# Designing a minibinder against a Fluviicola DUF1569 protein

A phenylalanine begins a greasy helical stretch on the target, a DUF1569 domain-containing protein from Fluviicola. Leucines, methionines and an isoleucine follow it, leading into a loop rich in proline and lysine. Every structure and binding outcome described here was computed from models of the complex, and none was measured.

Target sequence: MIRKTLFSKQALQISIDRINQLQADKTPLWGKMNVSQMLDHCSETMKVARGEKELKRIFLSYILGSMMKESFYNDKPIPKNGPTHKDFIITTTSDFEKAKKELIDHLVAFQEAGMDKCTDAPHSFFGKITKEQWGLGMYKHLDHHLQQFGV

Starting minibinder, 72 residues: GDTDFLLPAPLSPETKREIMRLIREMQRESRPIIREYFDHPDGPMTAAEFMRRTMRVIRRYFALIYRAKRNN

Modelled complex:
Amino acid sequence: MIRKTLFSKQALQISIDRINQLQADKTPLWGKMNVSQMLDHCSETMKVARGEKELKRIFLSYILGSMMKESFYNDKPIPKNGPTHKDFIITTTSDFEKAKKELIDHLVAFQEAGMDKCTDAPHSFFGKITKEQWGLGMYKHLDHHLQQFGV
Amino acid sequence: GDTDFLLPAPLSPETKREIMRLIREMQRESRPIIREYFDHPDGPMTAAEFMRRTMRVIRRYFALIYRAKRNN
Repeated sequence: MIRKTLFSKQALQISIDRINQLQADKTPLWGKMNVSQMLDHCSETMKVARGEKELKRIFLSYILGSMMKESFYNDKPIPKNGPTHKDFIITTTSDFEKAKKELIDHLVAFQEAGMDKCTDAPHSFFGKITKEQWGLGMYKHLDHHLQQFGV
Repeated sequence: GDTDFLLPAPLSPETKREIMRLIREMQRESRPIIREYFDHPDGPMTAAEFMRRTMRVIRRYFALIYRAKRNN
């Protein structure tokens, strides 16, 4: 399987097309988030990748991060209902169209800014990763949640 | 590497070696749990079971590390 990166214009456009297939009342195939919460969750993770949000490395990252790091950017699917950093847990429901536009804006900005503007901070869970690995991992994360909603 | 921050000064060389040994053992015991979970994303281990099993290993070794620091 060819891995995709959010630094690619083609992968970005595919992702935007999938996002545009979402509907406000779409229900997830797994997990508890509604679609607007999923969109907000993805926007929060994009803020981290873009350096607009900083998370402290969690305790487990210092001990186990290197053993789990490859799972962030490899070609294996993310386990469903995996652990989520507390700062990415969304407890309120925003407007669907606003959440959708906000995520698309973050994705476009990420791709347009390129690797030079990608965060230098270690991933809160996986530790230090390269900018290329950020692009692969952020695509994989977005793809996981789009699959969660059947798109 | 990533675990070096867990060796705060001032610790004796013997204590540092014991703590590093314990950290390596913790990693060794955690590895099969991590591989089972992440290598088999559709497998039977739930996220809750993954957290429970890894935290059990982590808590045991941190008790041992605390004891090693106290005996410094």

The binder's two helices lay against the target's hydrophobic stretch, from Phe59 to Met68. The end of helix 1 and the turn after it met the target loop from Lys76 to Pro83, while the binder's N-terminal tail reached Arg57 and Tyr62. A script chose the mutations, making each set on the best design so far, called the parent sequence.

## The helices along the hydrophobic stretch

Step 1 combined R31A and F50V, and the result was expected to be a weaker binder. In helix 1, Arg31 had rested against the target's Met67, while Phe50 in helix 2 had only grazed the target's Met68 and Pro83. Both replacements were smaller and may have left less surface covered, but the variant could not be placed reliably. The parent sequence stayed.

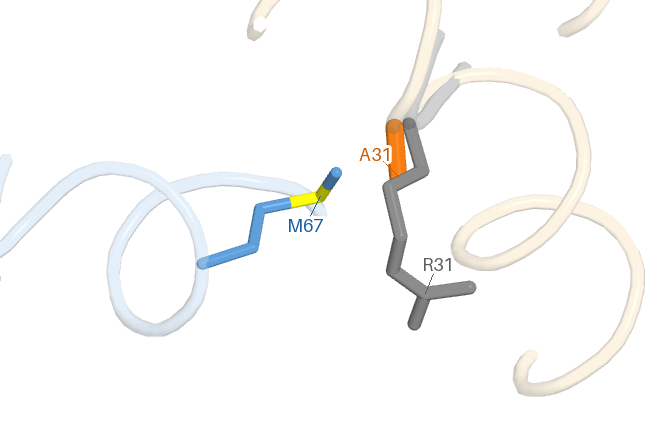
R31A beside the target's Met67, with the old side chain gray, the new one orange and target residues blue. The close-ups each come from a single predicted structure, whose polar contacts are dashed; the text counts only contacts that most of the models share.

With F5W and I58L, step 2 was expected to bind about as well as the parent sequence. The tail's tryptophan met the target's Tyr62, as phenylalanine had. Leu58 in helix 2 kept the target's Leu60 and added its Leu64, which the binder's Ile34 lost. Hydrophobic contact seemed mostly to have been redistributed, and neither mutation was kept.

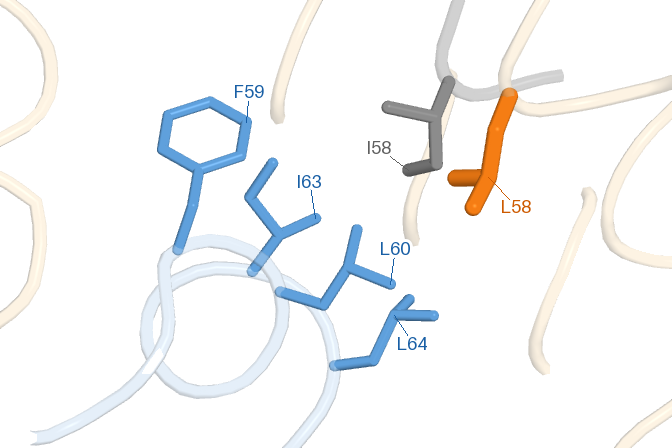
I58L among the target's Phe59, Leu60, Ile63 and Leu64.

T54L and I58V, both in helix 2, made step 3 a stronger binder in the prediction. The binder's Thr54 had lacked a steady partner, whereas leucine reached the target's Leu64, again as Ile34 lost it. The smaller Val58 still met the target's Leu60. Replacing a polar side chain with a longer hydrophobic one plausibly suited this oily surface, though neither mutation was tested alone. Both were carried forward.

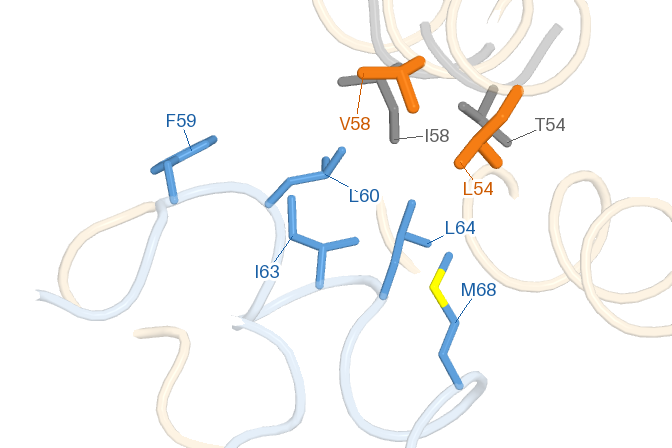
I58V and T54L facing the target's Phe59, Leu60, Ile63, Leu64 and Met68.

Step 4 introduced A9G, Q27E, D39N and V58I, and was expected to be a much weaker binder. The binder's Gln27 had hydrogen-bonded to the backbone of the target's Ile63 and leaned on Met67. Glutamate normally cannot donate a hydrogen bond, which may have mattered. The binder's Ala9 had no steady contact, Asp39 only brushed the target's Lys76, and Val58 met Leu60. With no dependable model of the variant, the cause remained open, and all four were dropped.

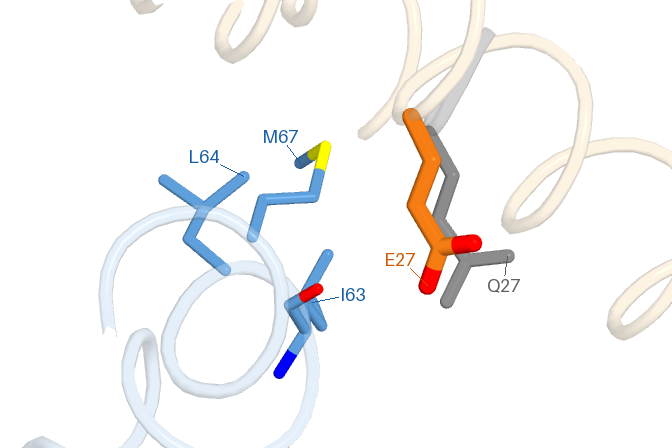
Q27E near the target's Ile63, Leu64 and Met67.

A much weaker binder was also expected from step 5, which made I23L, Q27F, P41I and A47Q. Phenylalanine, like glutamate, offered no side-chain donor at position 27. The binder's Pro41 had lain against the target's Pro77 and Pro79, Ala47 against Gly82, and Ile23 only lightly against Ile63. Larger side chains at 41 and 47 might have crowded the target loop, but this complex was also too uncertain to interpret. The set was discarded.

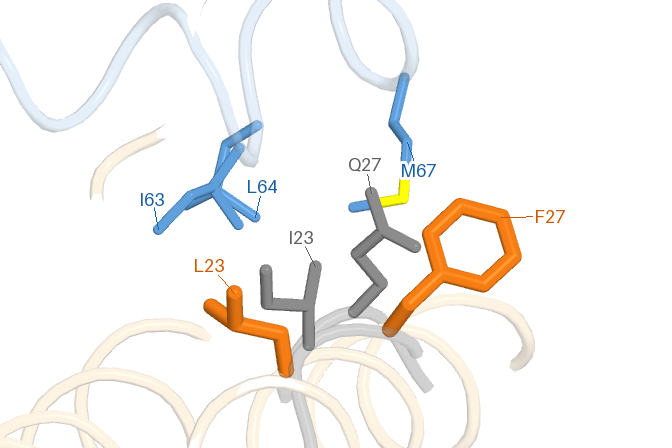
Q27F and I23L with the target's Ile63, Leu64 and Met67.

Step 6 brought M26I, Q27R, S30A and F50M, giving what was expected to be a stronger binder. Ile26 kept the contact with the target's Ile63. Arg27 preserved both the hydrogen bond to that residue's backbone and the contact with Met67, consistent with a need for a donor on a long side chain. Ala30 settled against the target's Leu64, which serine had only skimmed, and Met50 made just a glancing contact with Phe125.

Elsewhere, the binder's Asp42 gained a salt bridge to the target's Lys80, its Met51 exchanged Pro83 for Leu60 and Phe125, and its Leu6 left Phe59 and Ile63. No single mutation could take the credit, and all four entered the parent sequence.

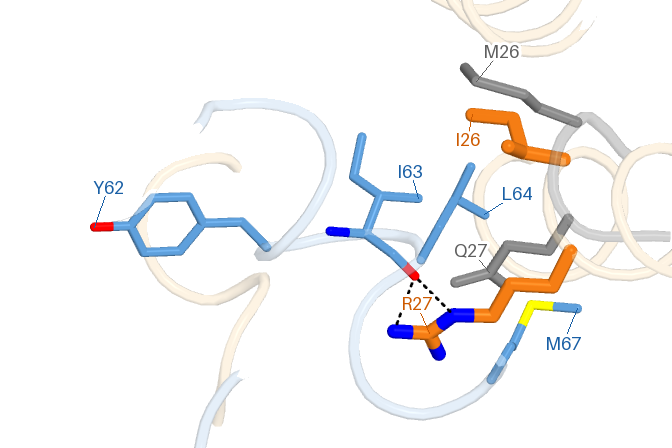
Q27R and M26I alongside the target's Tyr62, Ile63, Leu64 and Met67.

## The aromatic side chains of both helices

R31V and F38V made up step 7, which was expected to be a far weaker binder. Val31 still met the target's Met67. However, the binder's Phe38 had spanned the target's Met68, Ser71 and Pro79, and valine only just reached Ser71. The binder's Ala30 and Met51 also lost contacts. A ring bridging the target's helix and loop probably could not be replaced by so short a side chain, and the pair was rejected.

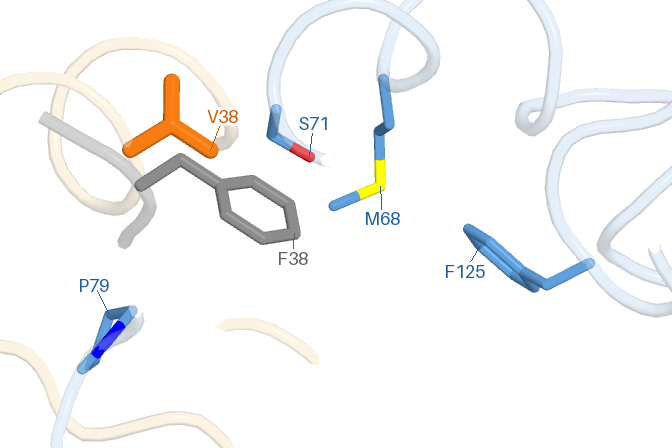
F38V with the target's Met68, Ser71, Pro79 and Phe125.

Step 8 joined I34L, Y37L, F38V and F62W, and it too was expected to be a much weaker binder. Leu37 kept the target's Pro79 but lost tyrosine's contact with Pro83 and its hydrogen bonds to the backbone of Asn81 and Gly82. Val38 again fell short, Leu34 lost the target's Met67, and Trp62 lost Ile63. The binder's Asp39 gave up its salt bridge to Lys76. Removing both rings from the end of helix 1 likely loosened the hold on the loop. Nothing was retained.

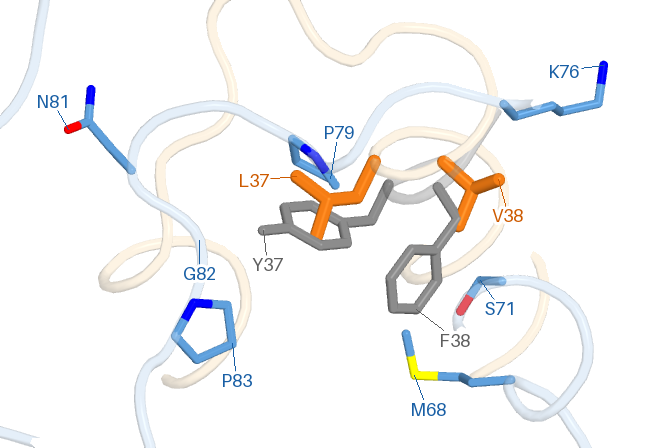
Y37L and F38V beside the target's Met68, Ser71 and loop residues including Pro79, Asn81 and Gly82.

In step 9, F62L and K69H yielded a design expected to be a stronger binder. Both lay in helix 2. Leu62 kept the target's Phe59 but gave up Ile63, and neither lysine nor histidine at 69 had a steady partner. The contacts did not explain the gain. Both mutations went forward.

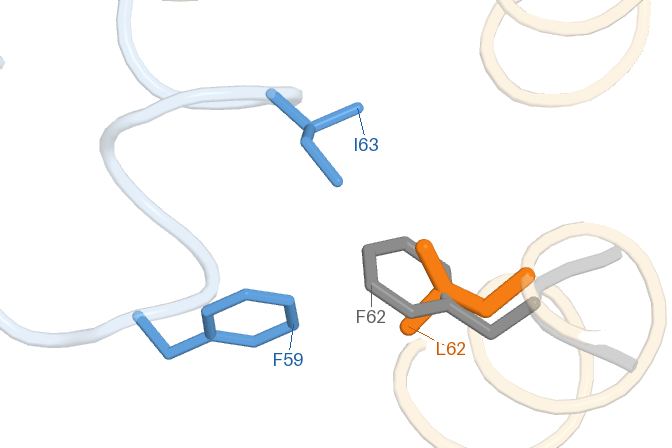
F62L next to the target's Phe59 and Ile63.

## The tail and the outer helix positions

Step 10, M20R with L64M, was expected to be neither a stronger nor a weaker binder. These binder positions, in helices 1 and 2 respectively, had no steady target contact before or after. The parent sequence was unchanged.

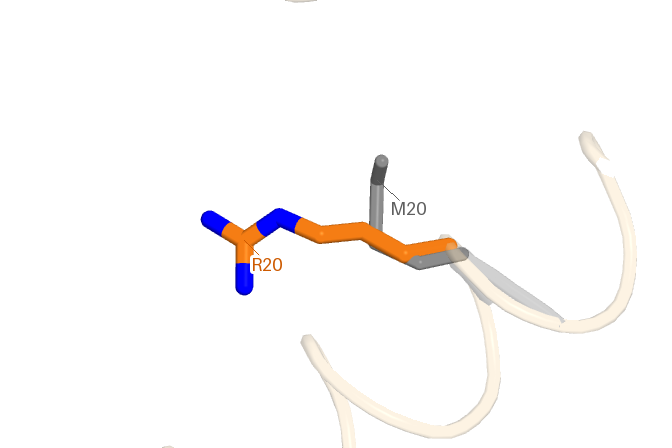
M20R, with no target residue close enough to draw.

For step 11, G1S and I19V, the expectation was a weaker binder. Neither the tip of the tail nor position 19 in helix 1 held the target in either form. The binder's Thr46 lost the target's Asn81, but no direct contact linked this to the mutations, which were dropped.

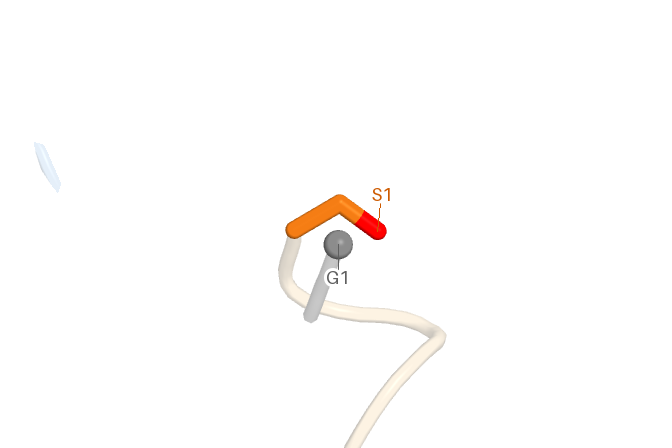
G1S, with no target residue near enough to show.

P10S and Y66D, in step 12, were expected to give a far weaker binder. Neither position made steady target contact, yet the binder's Asp2 lost the target's Tyr62 and its Phe5 lost Phe59. Removing a rigid proline from the tail, or swapping a helix 2 ring for a charge, may have disturbed the binder's own structure. Neither was adopted.

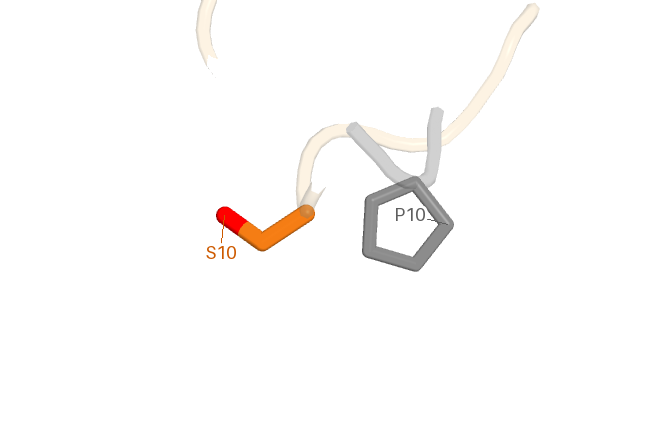
P10S, which has no target residue within drawing range.

## Around the target's Phe59 and Leu60

Step 13 paired D2E with V58I and was expected to be a much weaker binder. Glu2 kept the salt bridge to the target's Arg57 but lost Tyr62, while Ile58 met Phe59 and Leu60 just as valine had. These modest contact changes did not account well for so large a decline. The parent sequence stood.

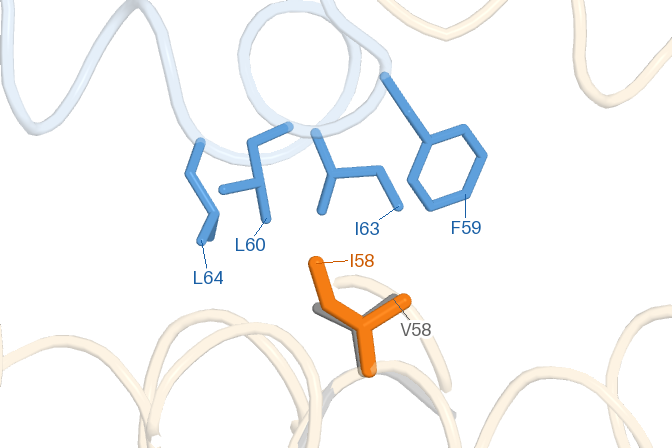
V58I against the target's Phe59, Leu60, Ile63 and Leu64.

The prediction for step 14, I26V and M55I, was a far weaker binder. Val26 still reached the target's Ile63. In helix 2, Met55 had covered the target's Phe59 and Leu60, and isoleucine held neither, suggesting that methionine's length and flexibility mattered. The binder's Asp2 also lost Tyr62. Both mutations were set aside.

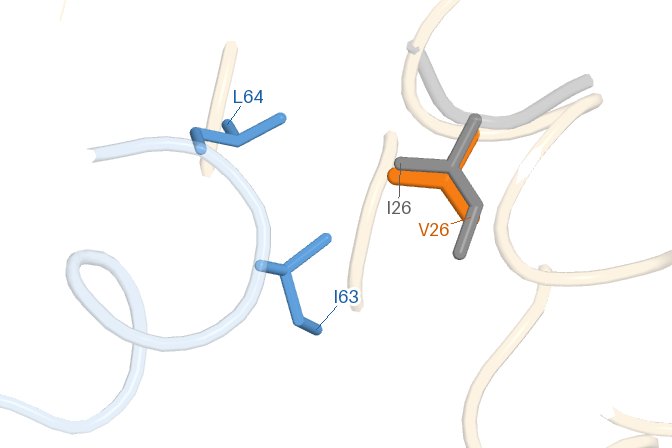
I26V near the target's Ile63 and Leu64.

After V58I and L62V in step 15, the design was expected to be a weaker binder. Ile58 retained valine's partners, but Val62 no longer reached the target's Phe59, probably because it was too short. Every variant restoring isoleucine at 58 had fared worse, though always alongside other mutations. This pair was not kept.

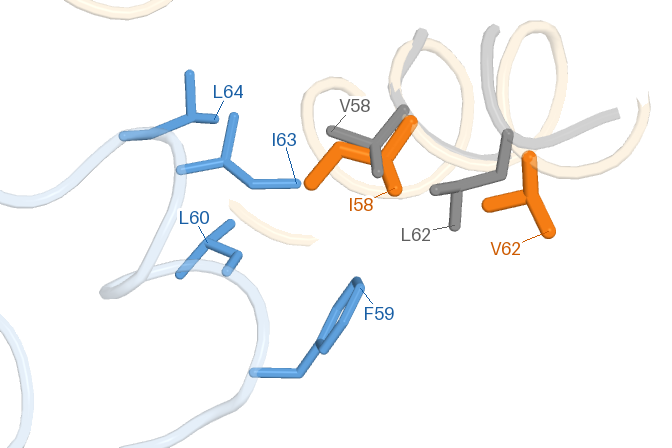
V58I and L62V with the target's Phe59, Leu60, Ile63 and Leu64.

## Helix 1 and the tail, away from the target

Step 16 combined I19V and M20R into what was expected to be a stronger binder. Neither position held the target. The binder's Gly43 gained a backbone hydrogen bond to the target's Asn81, while its Val58 lost Phe59. Each mutation had appeared earlier with a different partner and no gain, and the contacts offered no clear reason for this result. Both joined the parent sequence.

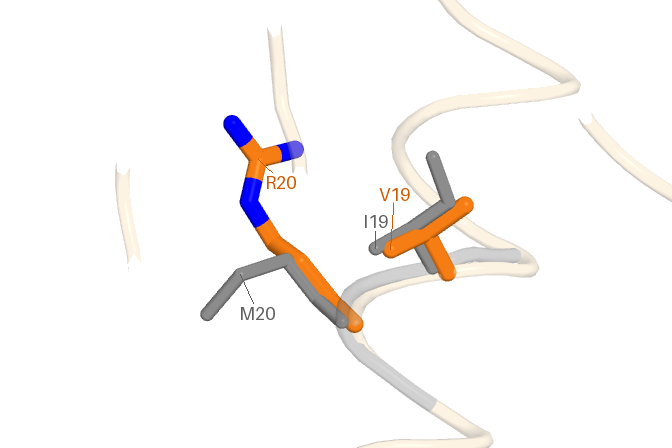
I19V and M20R, with no target residue close enough to appear.

With G1S and A9P in step 17, expected binding was essentially unchanged. Both tail positions remained without steady target contact, although the binder's Leu6 picked up the target's Ile63. The parent sequence was retained.

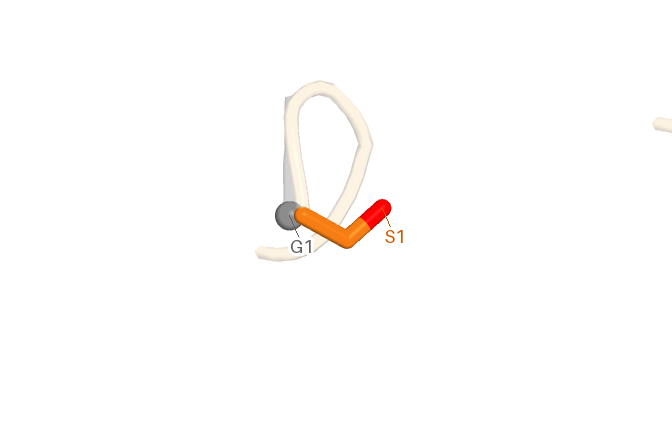
G1S, with no target residue near enough to be drawn.

## The whole interface

The best design came from step 16 and carried I19V, M20R, M26I, Q27R, S30A, F50M, T54L, I58V, F62L and K69H. It was expected to be a much stronger binder than the starting design, and its interface was modelled with confidence.

Final sequence: GDTDFLLPAPLSPETKREVRRLIREIRREARPIIREYFDHPDGPMTAAEMMRRLMRVVRRYLALIYRAHRNN

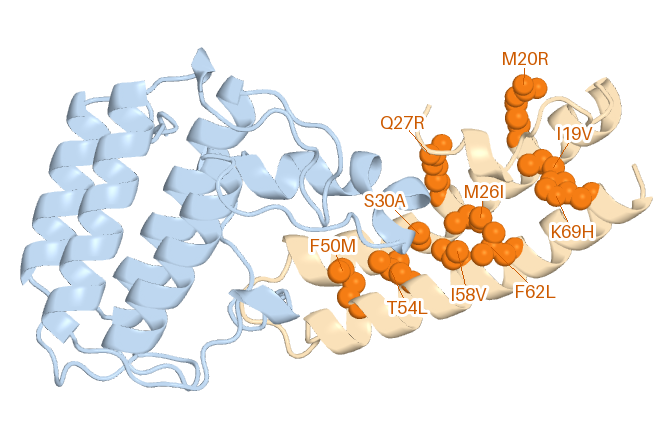
The final complex, with the target pale blue, the binder pale orange and side chains that differ from the start as orange spheres.

Because mutations came in groups, preferences at single positions remained inferences. The predictions favored hydrophobic cover for the target's Phe59, Leu60, Ile63 and Leu64, supplied by the binder's Ile26, Ala30, Met51, Leu54, Met55, Val58 and Leu62. They also favored a long hydrogen-bond donor at binder position 27 for the target's Ile63 backbone, with Arg31 and Ile34 over the target's Met67.

At the target loop, the favored design kept the rings of the binder's Tyr37 and Phe38, with compact Pro41, Gly43 and Ala47 allowing close backbone approach. Around the edge, its Asp2, Asp39 and Asp42 paired with the target's Arg57, Lys76 and Lys80.

The predictions argued against variants that put small aliphatic residues in place of those rings, removed the donor at 27, or placed beta-branched side chains at 55 or 62. They also counselled caution with isoleucine at 58 and with changing the binder's Pro10 and Tyr66, even though those last two made no steady contact with the target.